User: The target is a bacterial CopY family transcriptional regulator: MAPLPNYRPRQLSLGPLETEILEIVWELGITTVKDVHERILSDPNRELAYTSVTTVLRRLTDKGWLTCNKQERAFYWQALLTREQAQAILAYDRLNRFLAIGNPDIVASFADSLDTASLDQIDAIASRLDAIRRQREGQQ

The starting design is a 71-residue minibinder: SSEDSEKLIKLVTEIDEAIDSGDYEKAIEKAKILIKLLIKMVKNAPEDSEEFEDALEMLELIIKHIKKLKQ

Predicted complex (target, then binder):
């Protein structure tokens, strides 16, 4: 998993079609509506209107996942993050949702369910984090 | 390792799906497995690796919330 990038999309929430099209853009690189549409229709069981691809590419751009550039009277889309960078952002966001946005009773039950050995390991790691933070602060 | 990173991503996804489906016992079970994986990664990965940094940042977030609950 890549380190958390400095750039973060404005909106992290992705629907199923947005996720599918973003994956295709990572596969294709710099691409067009036509290439994305053809890639989707390469599955004979798949149906999707050309205009739906255009709409989703624009939505992904507005959310900050893609950029769109015009060259020689054609529009090209490309991803702003690698797949690995996106995975890191989404993984951290999912954990944060569990801890902060989820039901506080769930998080309290999780904390209460940790055994003494796990709590001891967490305390040891907290002490090591303090040492690592001081070392890095002194180096900067 | 890339195997540990893939397992980490799978676990956080499973936790998120469990919360969305209302299966909170499963979310807690997976979160406990996640903590063990993060501890393993911090202990075993080189301190200058991306794997170490990722695990450390996630553990810091967990520790912060647990300490908040104990206050």
């Amino acid at each position: 998993m890549a380190p958390l990038p400095n750039y973060r999309p404005r909106q992290l929430s992705l629907g199923p079609l947005e996720t599918e099209i973003l994956e295709i853009v990572w596969e294709l690189g710099i691409t067009t509506v036509k290439d994305v549409h053809e890639r989707i229709l390469s599955d004979p069981n798949r149906e999707l209107a050309y205009t739906s691809v255009t709409t989703v590419l624009r939505r992904l751009t507005d959310k900050g996942w893609l950029t769109c550039n015009k060259q020689e009277r054609a529009f090209y889309w490309q991803a702003l993050l690698t797949r690995e960078q996106a995975q890191a952002i989404l993984a951290y966001d999912r954990l944060n949702r569990f801890l902060a946005i989820g039901n506080p009773d769930i998080v309290a039950s999780f904390a209460d369910s940790l055994d003494t050995a796990s709590l001891d390991q967490i305390d040891a790691i907290a002490s090591r984090l303090d040492a690592i933070r001081r070392q890095r602060e002194g180096q900067q | 390792s890339s195997e540990d990173s893939e397992k980490l991503i799978k676990l956080v996804t499973e936790i998120d799906e469990a919360i969305d489906s209302g299966d909170y016992e499963k979310a807690i079970e997976k979160a406990k497995i996640l903590i063990k994986l993060l501890i393993k990664m911090v202990k075993n990965a080189p301190e200058d690796s991306e794997e170490f940094e990722d695990a450390l940042e996630m553990l810091e977030l967990i520790i912060k919330h647990i300490k908040k609950l104990k206050q």

Where does it sit?

Expert: Its three helices cover a largely hydrophobic target surface that includes Leu95, Phe98, Phe110 and Ile125, with Arg94, Arg97 and Arg133 forming salt bridges at the edges. All structures and outcomes here are computed predictions, with no binding measurements behind them.

User: Binder Leu34 grazes target Leu95, and binder Leu56 rests on target Leu129. Is the variant with arginine in place of Leu34 and alanine in place of Leu56 predicted to bind more strongly than the start?

Expert: No, far more weakly, with no reliable placement on the target. Burying a charge or losing hydrophobic contact could be responsible, but the mutations cannot be judged separately.

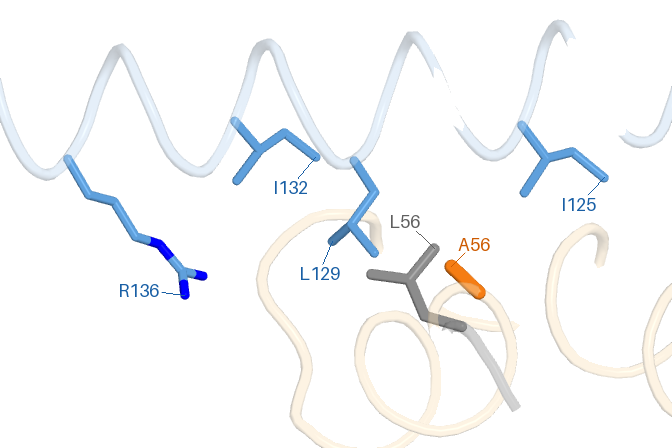
Alanine (orange) in place of binder Leu56 (gray), with target Ile125, Leu129 and Ile132 in blue. In every panel, a dashed line is a polar contact in that particular model; the text follows the consensus of the predictions, so the two can differ.

User: Binder Val12 touches target Ala91 and Arg94. I'm tempted to skip serine in its place. Would I miss a better predicted binder?

Expert: Yes, it is predicted to bind better and becomes the current lead. Serine keeps both contacts, while binder Ala27 meets target Phe98 and some contacts elsewhere disappear. A smaller side chain may let the helix settle differently.

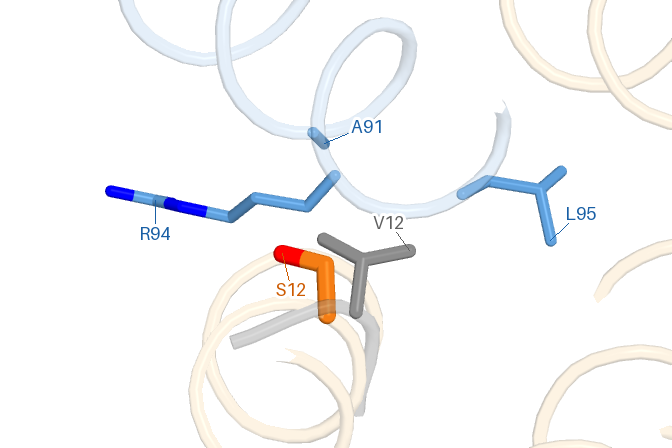
Serine in place of binder Val12, with target Ala91, Arg94 and Leu95.

User: Binder Asp48, in a loop, brushes target Met1. With glycine in its place, is modelled binding worse than the current lead's?

Expert: No, about the same. Glycine makes no consistent contact, suggesting the original one matters little.

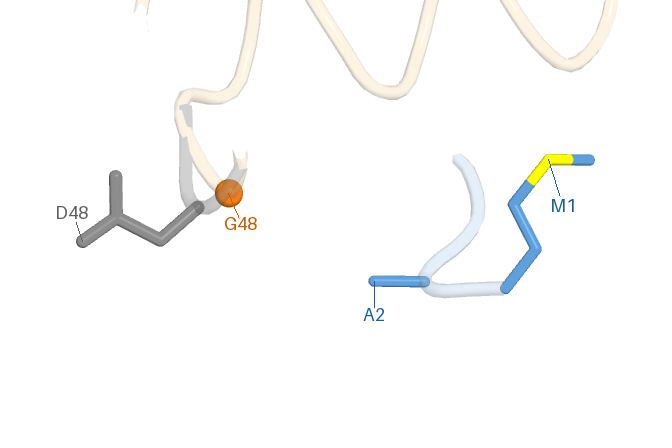
Glycine in place of binder Asp48, with target Met1 and Ala2.

User: Binder Glu53 forms a salt bridge with target Arg136. Does methionine in its place reduce predicted affinity?

Expert: No, it seems steady. Methionine reaches target Pro3 and binder Val42 meets target Ile125, perhaps offsetting the lost bridge.

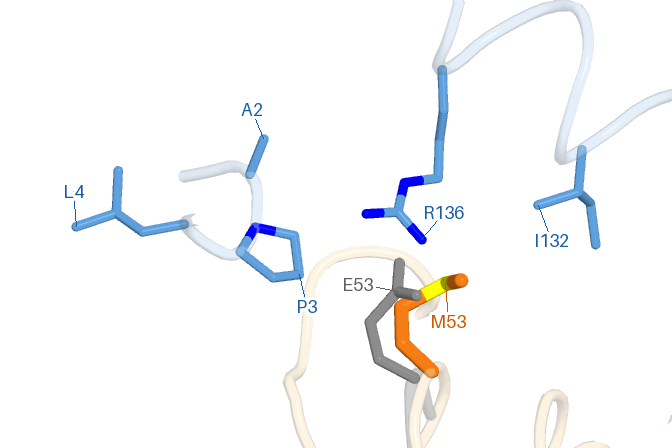
Methionine in place of binder Glu53, with target Pro3 and Arg136.

User: Binder Asp54 lightly touches target Leu4 and Ala88. Would asparagine in its place be a predicted gain or loss?

Expert: Neither. Asparagine only skims those residues and target Pro3, so the charge seems dispensable.

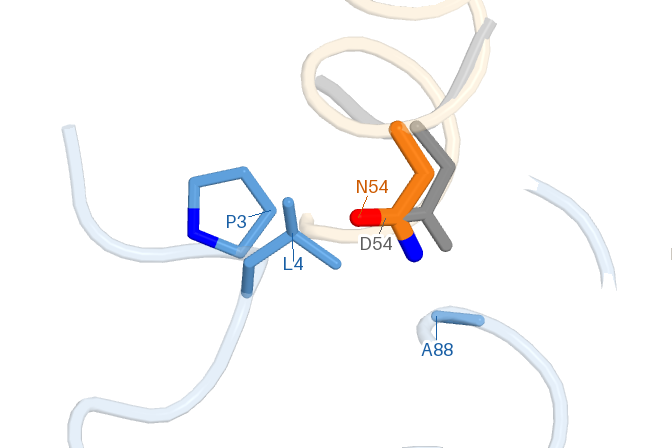
Asparagine in place of binder Asp54, with target Pro3, Leu4 and Ala88.

User: Binder Glu57 lies against target Leu4 and Tyr92. Is arginine in its place expected to hurt the interaction?

Expert: No, it is predicted to help, and this variant becomes the current lead. Arginine keeps only the Tyr92 contact, and binder Tyr24 gains target Ile101. Its flat, positively charged group may suit the aromatic ring of Tyr92.

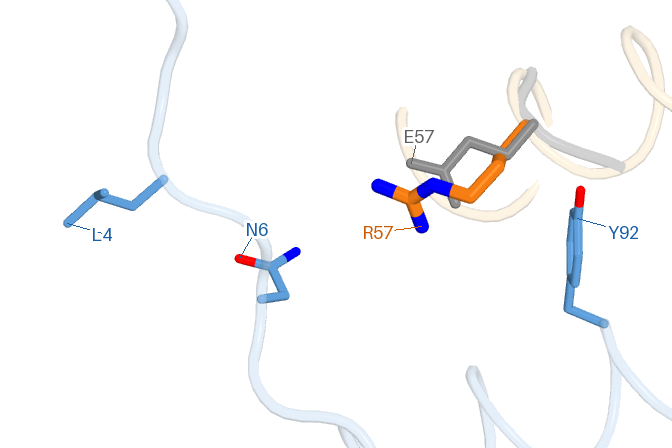
Arginine in place of binder Glu57, with target Leu4 and Tyr92.

User: Binder Glu53 still pairs with target Arg136. Does aspartate in its place give a stronger predicted binder than the current lead?

Expert: No, an equivalent one. The salt bridge survives, though methionine's result suggests it is optional.

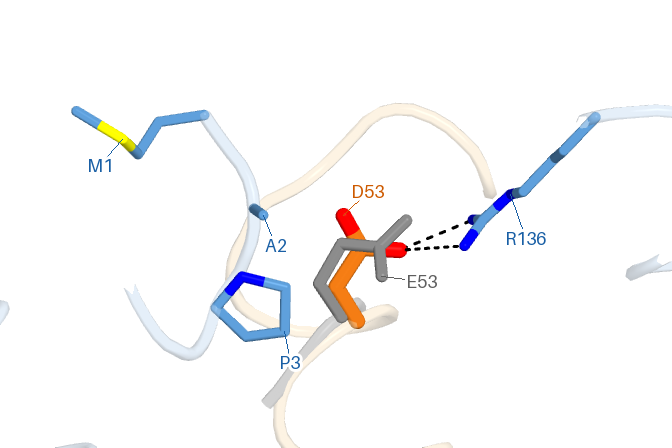
Aspartate in place of binder Glu53, with target Pro3 and Arg136.

User: Binder Glu60 touches target Leu129 and forms a salt bridge with target Arg133. If I pass over aspartate in its place, do I miss a predicted improvement?

Expert: No, modelled binding is about the same. The shorter acid keeps the bridge and the Leu129 contact, which apparently suffices.

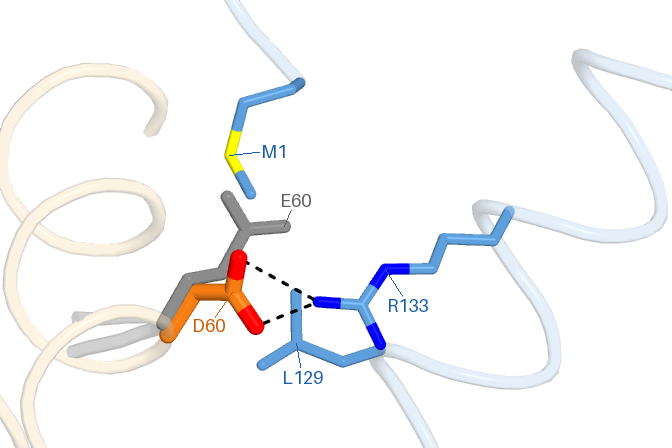
Aspartate in place of binder Glu60, with target Leu129 and Arg133.

User: Binder Ile19 sits against target Phe98 and Ile101. Is predicted binding worse with leucine in its place?

Expert: No, much the same. Leucine keeps Phe98, while both it and binder Tyr24 lose Ile101, which therefore looks secondary.

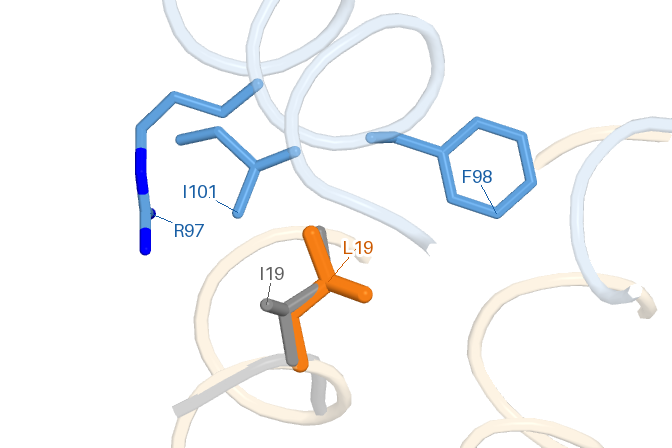
Leucine in place of binder Ile19, with target Phe98 and Ile101.

User: Binder Ser5 has no stable contact, and binder Ile9 touches target Gln87. Do isoleucine in place of Ser5 and tyrosine in place of Ile9 together reduce predicted affinity?

Expert: No, it seems to increase, and both join the current lead. Isoleucine meets target Glu84, while tyrosine spans target Gln87 and Leu90. The larger side chains probably extend the interface, though their shares are unresolved.

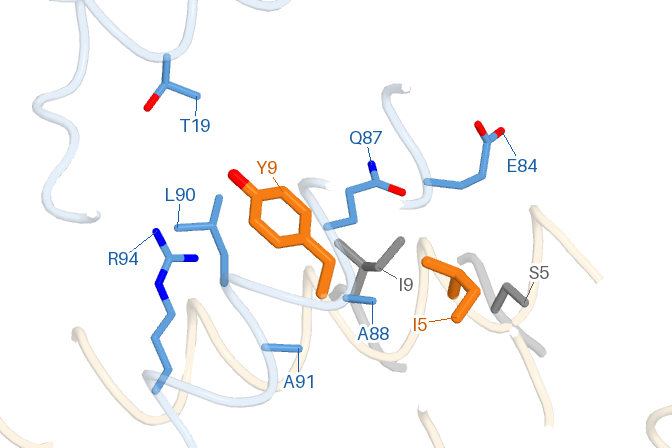
Isoleucine in place of binder Ser5 and tyrosine in place of Ile9, with target Glu84, Gln87 and Leu90.

User: Binder Asp54 now rests on target Ala88. Would leucine in its place be a gain or a loss for modelled binding?

Expert: Neither. Leucine adds target Leu4, but contacts elsewhere come and go, possibly cancelling out.

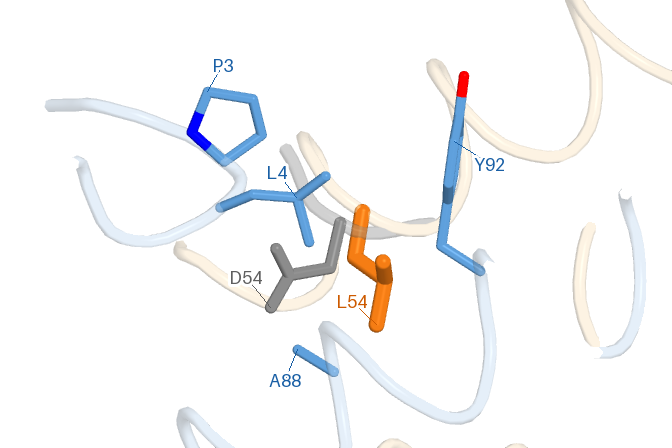
Leucine in place of binder Asp54, with target Leu4 and Ala88.

User: Binder Ser12 touches target Ala91 and Arg94. Is aspartate in its place expected to hurt?

Expert: Yes, severely, and no dependable bound arrangement is predicted. Despite the nearby arginine, this spot may be too enclosed for a charge that prefers water.

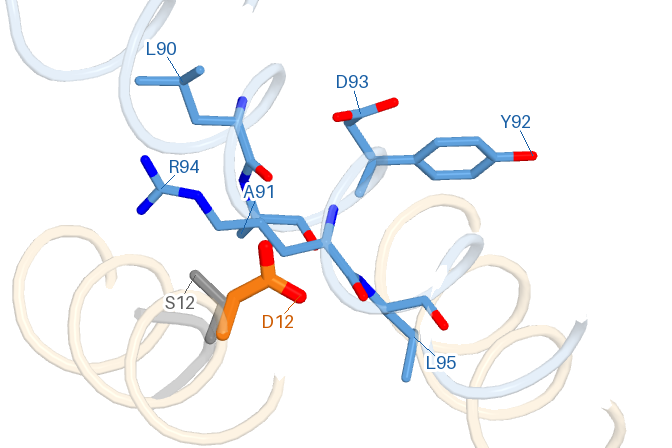
Aspartate in place of binder Ser12, overlaid on the current lead's pose, with target Ala91 and Arg94.

User: Is glutamate in place of binder Ser12, beside the same target residues, predicted to bind more strongly than the current lead?

Expert: No, far more weakly, again without a trustworthy pose. Extra reach apparently does not make an acid fit.

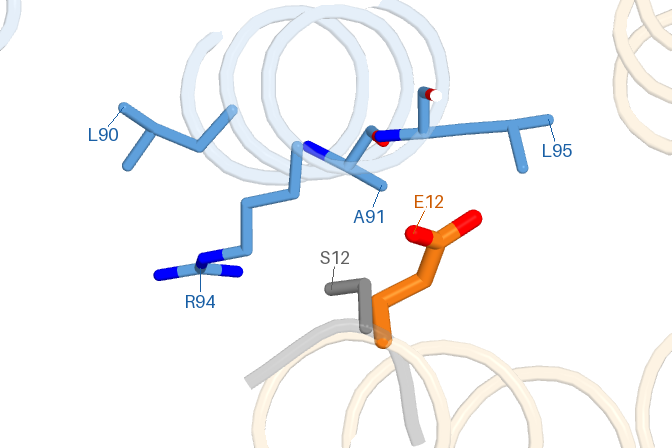
Glutamate in place of binder Ser12, with target Ala91 and Arg94.

User: Binder Thr13 hydrogen-bonds to target Arg94. Would skipping valine in its place mean missing a better predicted binder?

Expert: No, computed binding is about equal. Similarly sized valine leans on Arg94, so the hydrogen bond seems unnecessary.

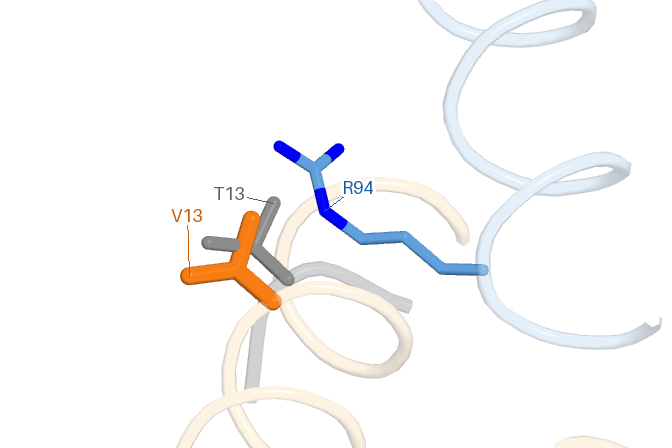
Valine in place of binder Thr13, with target Arg94.

User: Binder Ile19 touches target Phe98 and Ile101, and binder Leu69 touches target Val107 and Ala108. Is predicted binding worse with leucine in place of Ile19 and valine in place of Leu69?

Expert: No, about the same. Of those partners only Ile101 is lost, so these conservative mutations probably preserve the packing that matters.

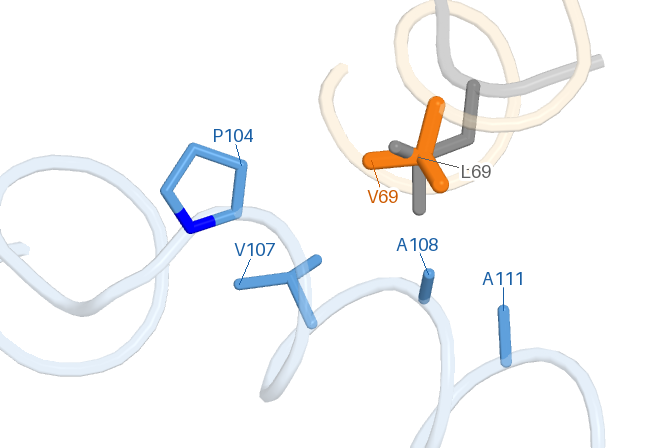
Valine in place of binder Leu69, with target Val107 and Ala108.

User: Binder Tyr9 covers target Gln87 and Leu90, and binder Ile28 contacts target Phe98, Ile106, Ser109 and Phe110. Do valine in place of Tyr9 and alanine in place of Ile28 reduce predicted affinity?

Expert: Yes, it seems to fall sharply. The binder shifts, valine loses Leu90, and alanine loses Ile106 and Ser109. The smaller side chains probably leave gaps, though neither can be blamed alone.

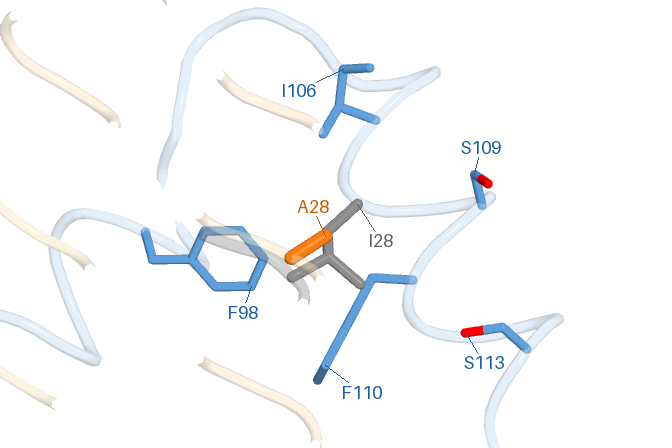
Alanine in place of binder Ile28, with target Phe98, Ile106, Ser109 and Phe110.

User: Would lysine in place of binder Tyr9, over target Gln87 and Leu90, be a predicted gain or loss?

Expert: A large loss. Lysine keeps Gln87 but loses Leu90. The original isoleucine also lacks that contact, so positive charge near target Arg94 may add to the cost.

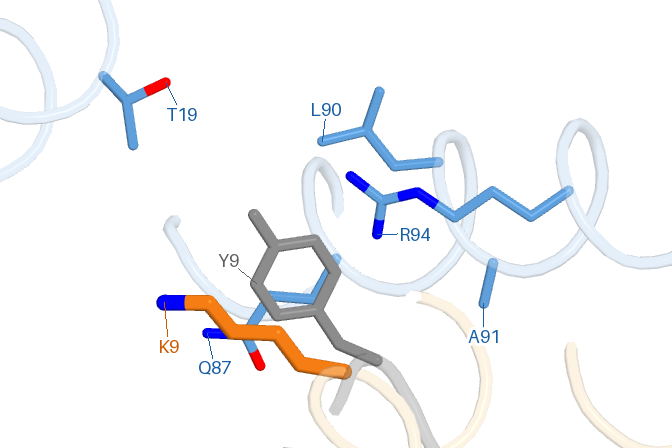
Lysine in place of binder Tyr9, with target Gln87, Leu90 and Arg94.

User: Is lysine in place of binder Ser12, against target Ala91 and Arg94, expected to hurt the interaction?

Expert: Yes, greatly, and the prediction finds no convincing pose. With both charges failing here, crowding or charge burial is the likely cause.

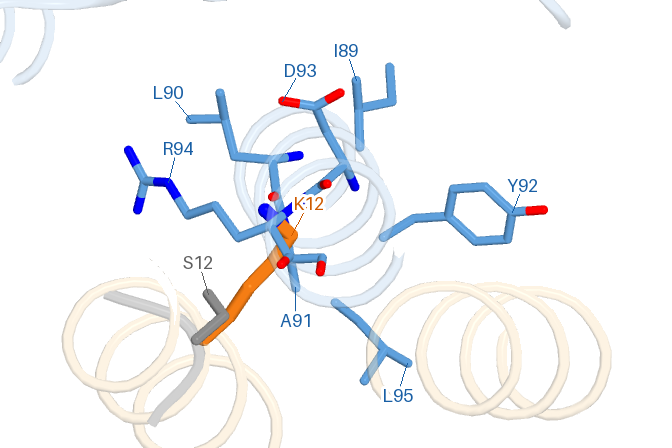
Lysine in place of binder Ser12, overlaid on the current lead's pose, with target Ala91 and Arg94.

User: Which design comes out best overall?

Expert: The one carrying Ile5, Tyr9, Ser12 and Arg57, predicted to bind far better than the start: SSEDIEKLYKLSTEIDEAIDSGDYEKAIEKAKILIKLLIKMVKNAPEDSEEFEDALRMLELIIKHIKKLKQ

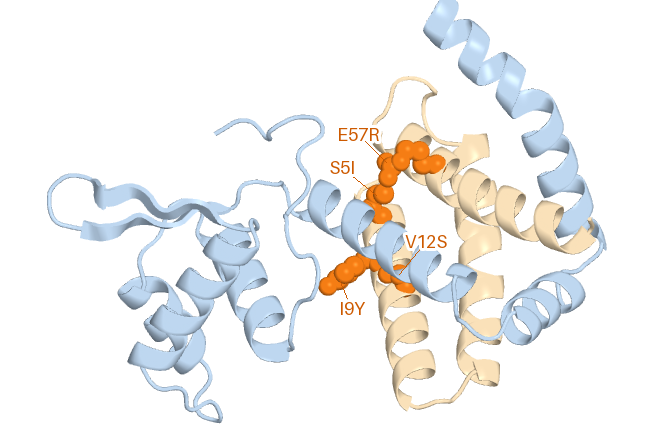
The final complex, with the target pale blue, the binder pale orange and the mutated side chains as orange spheres.

User: What does this target want from a binder?

Expert: The predictions favor a hydrophobic center. Binder Ile15, Ile19, Ile28 and Ala31 gather around target Phe98, binder Met58, Leu61 and Ile62 around target Leu95, and binder Ile39, Leu56 and Leu59 along target Ile125 and Leu129. For most of these, the evidence is modelled contact alone.

They also favor a small, uncharged residue at binder position 12, with serine ahead of valine. Tyrosine at 9, together with isoleucine at 5, covers the target helix from Glu84 to Leu90, and arginine at 57 suits target Tyr92. Binder Asp16 and Glu60 pair with target arginines at the rim, while binder positions 13, 19, 48, 53, 54, 60 and 69 tolerate the mutations tried without improving.

The predictions argue against charged side chains at binder position 12, lysine at 9, shrinking 9 and 28 together, and combining arginine at 34 with alanine at 56.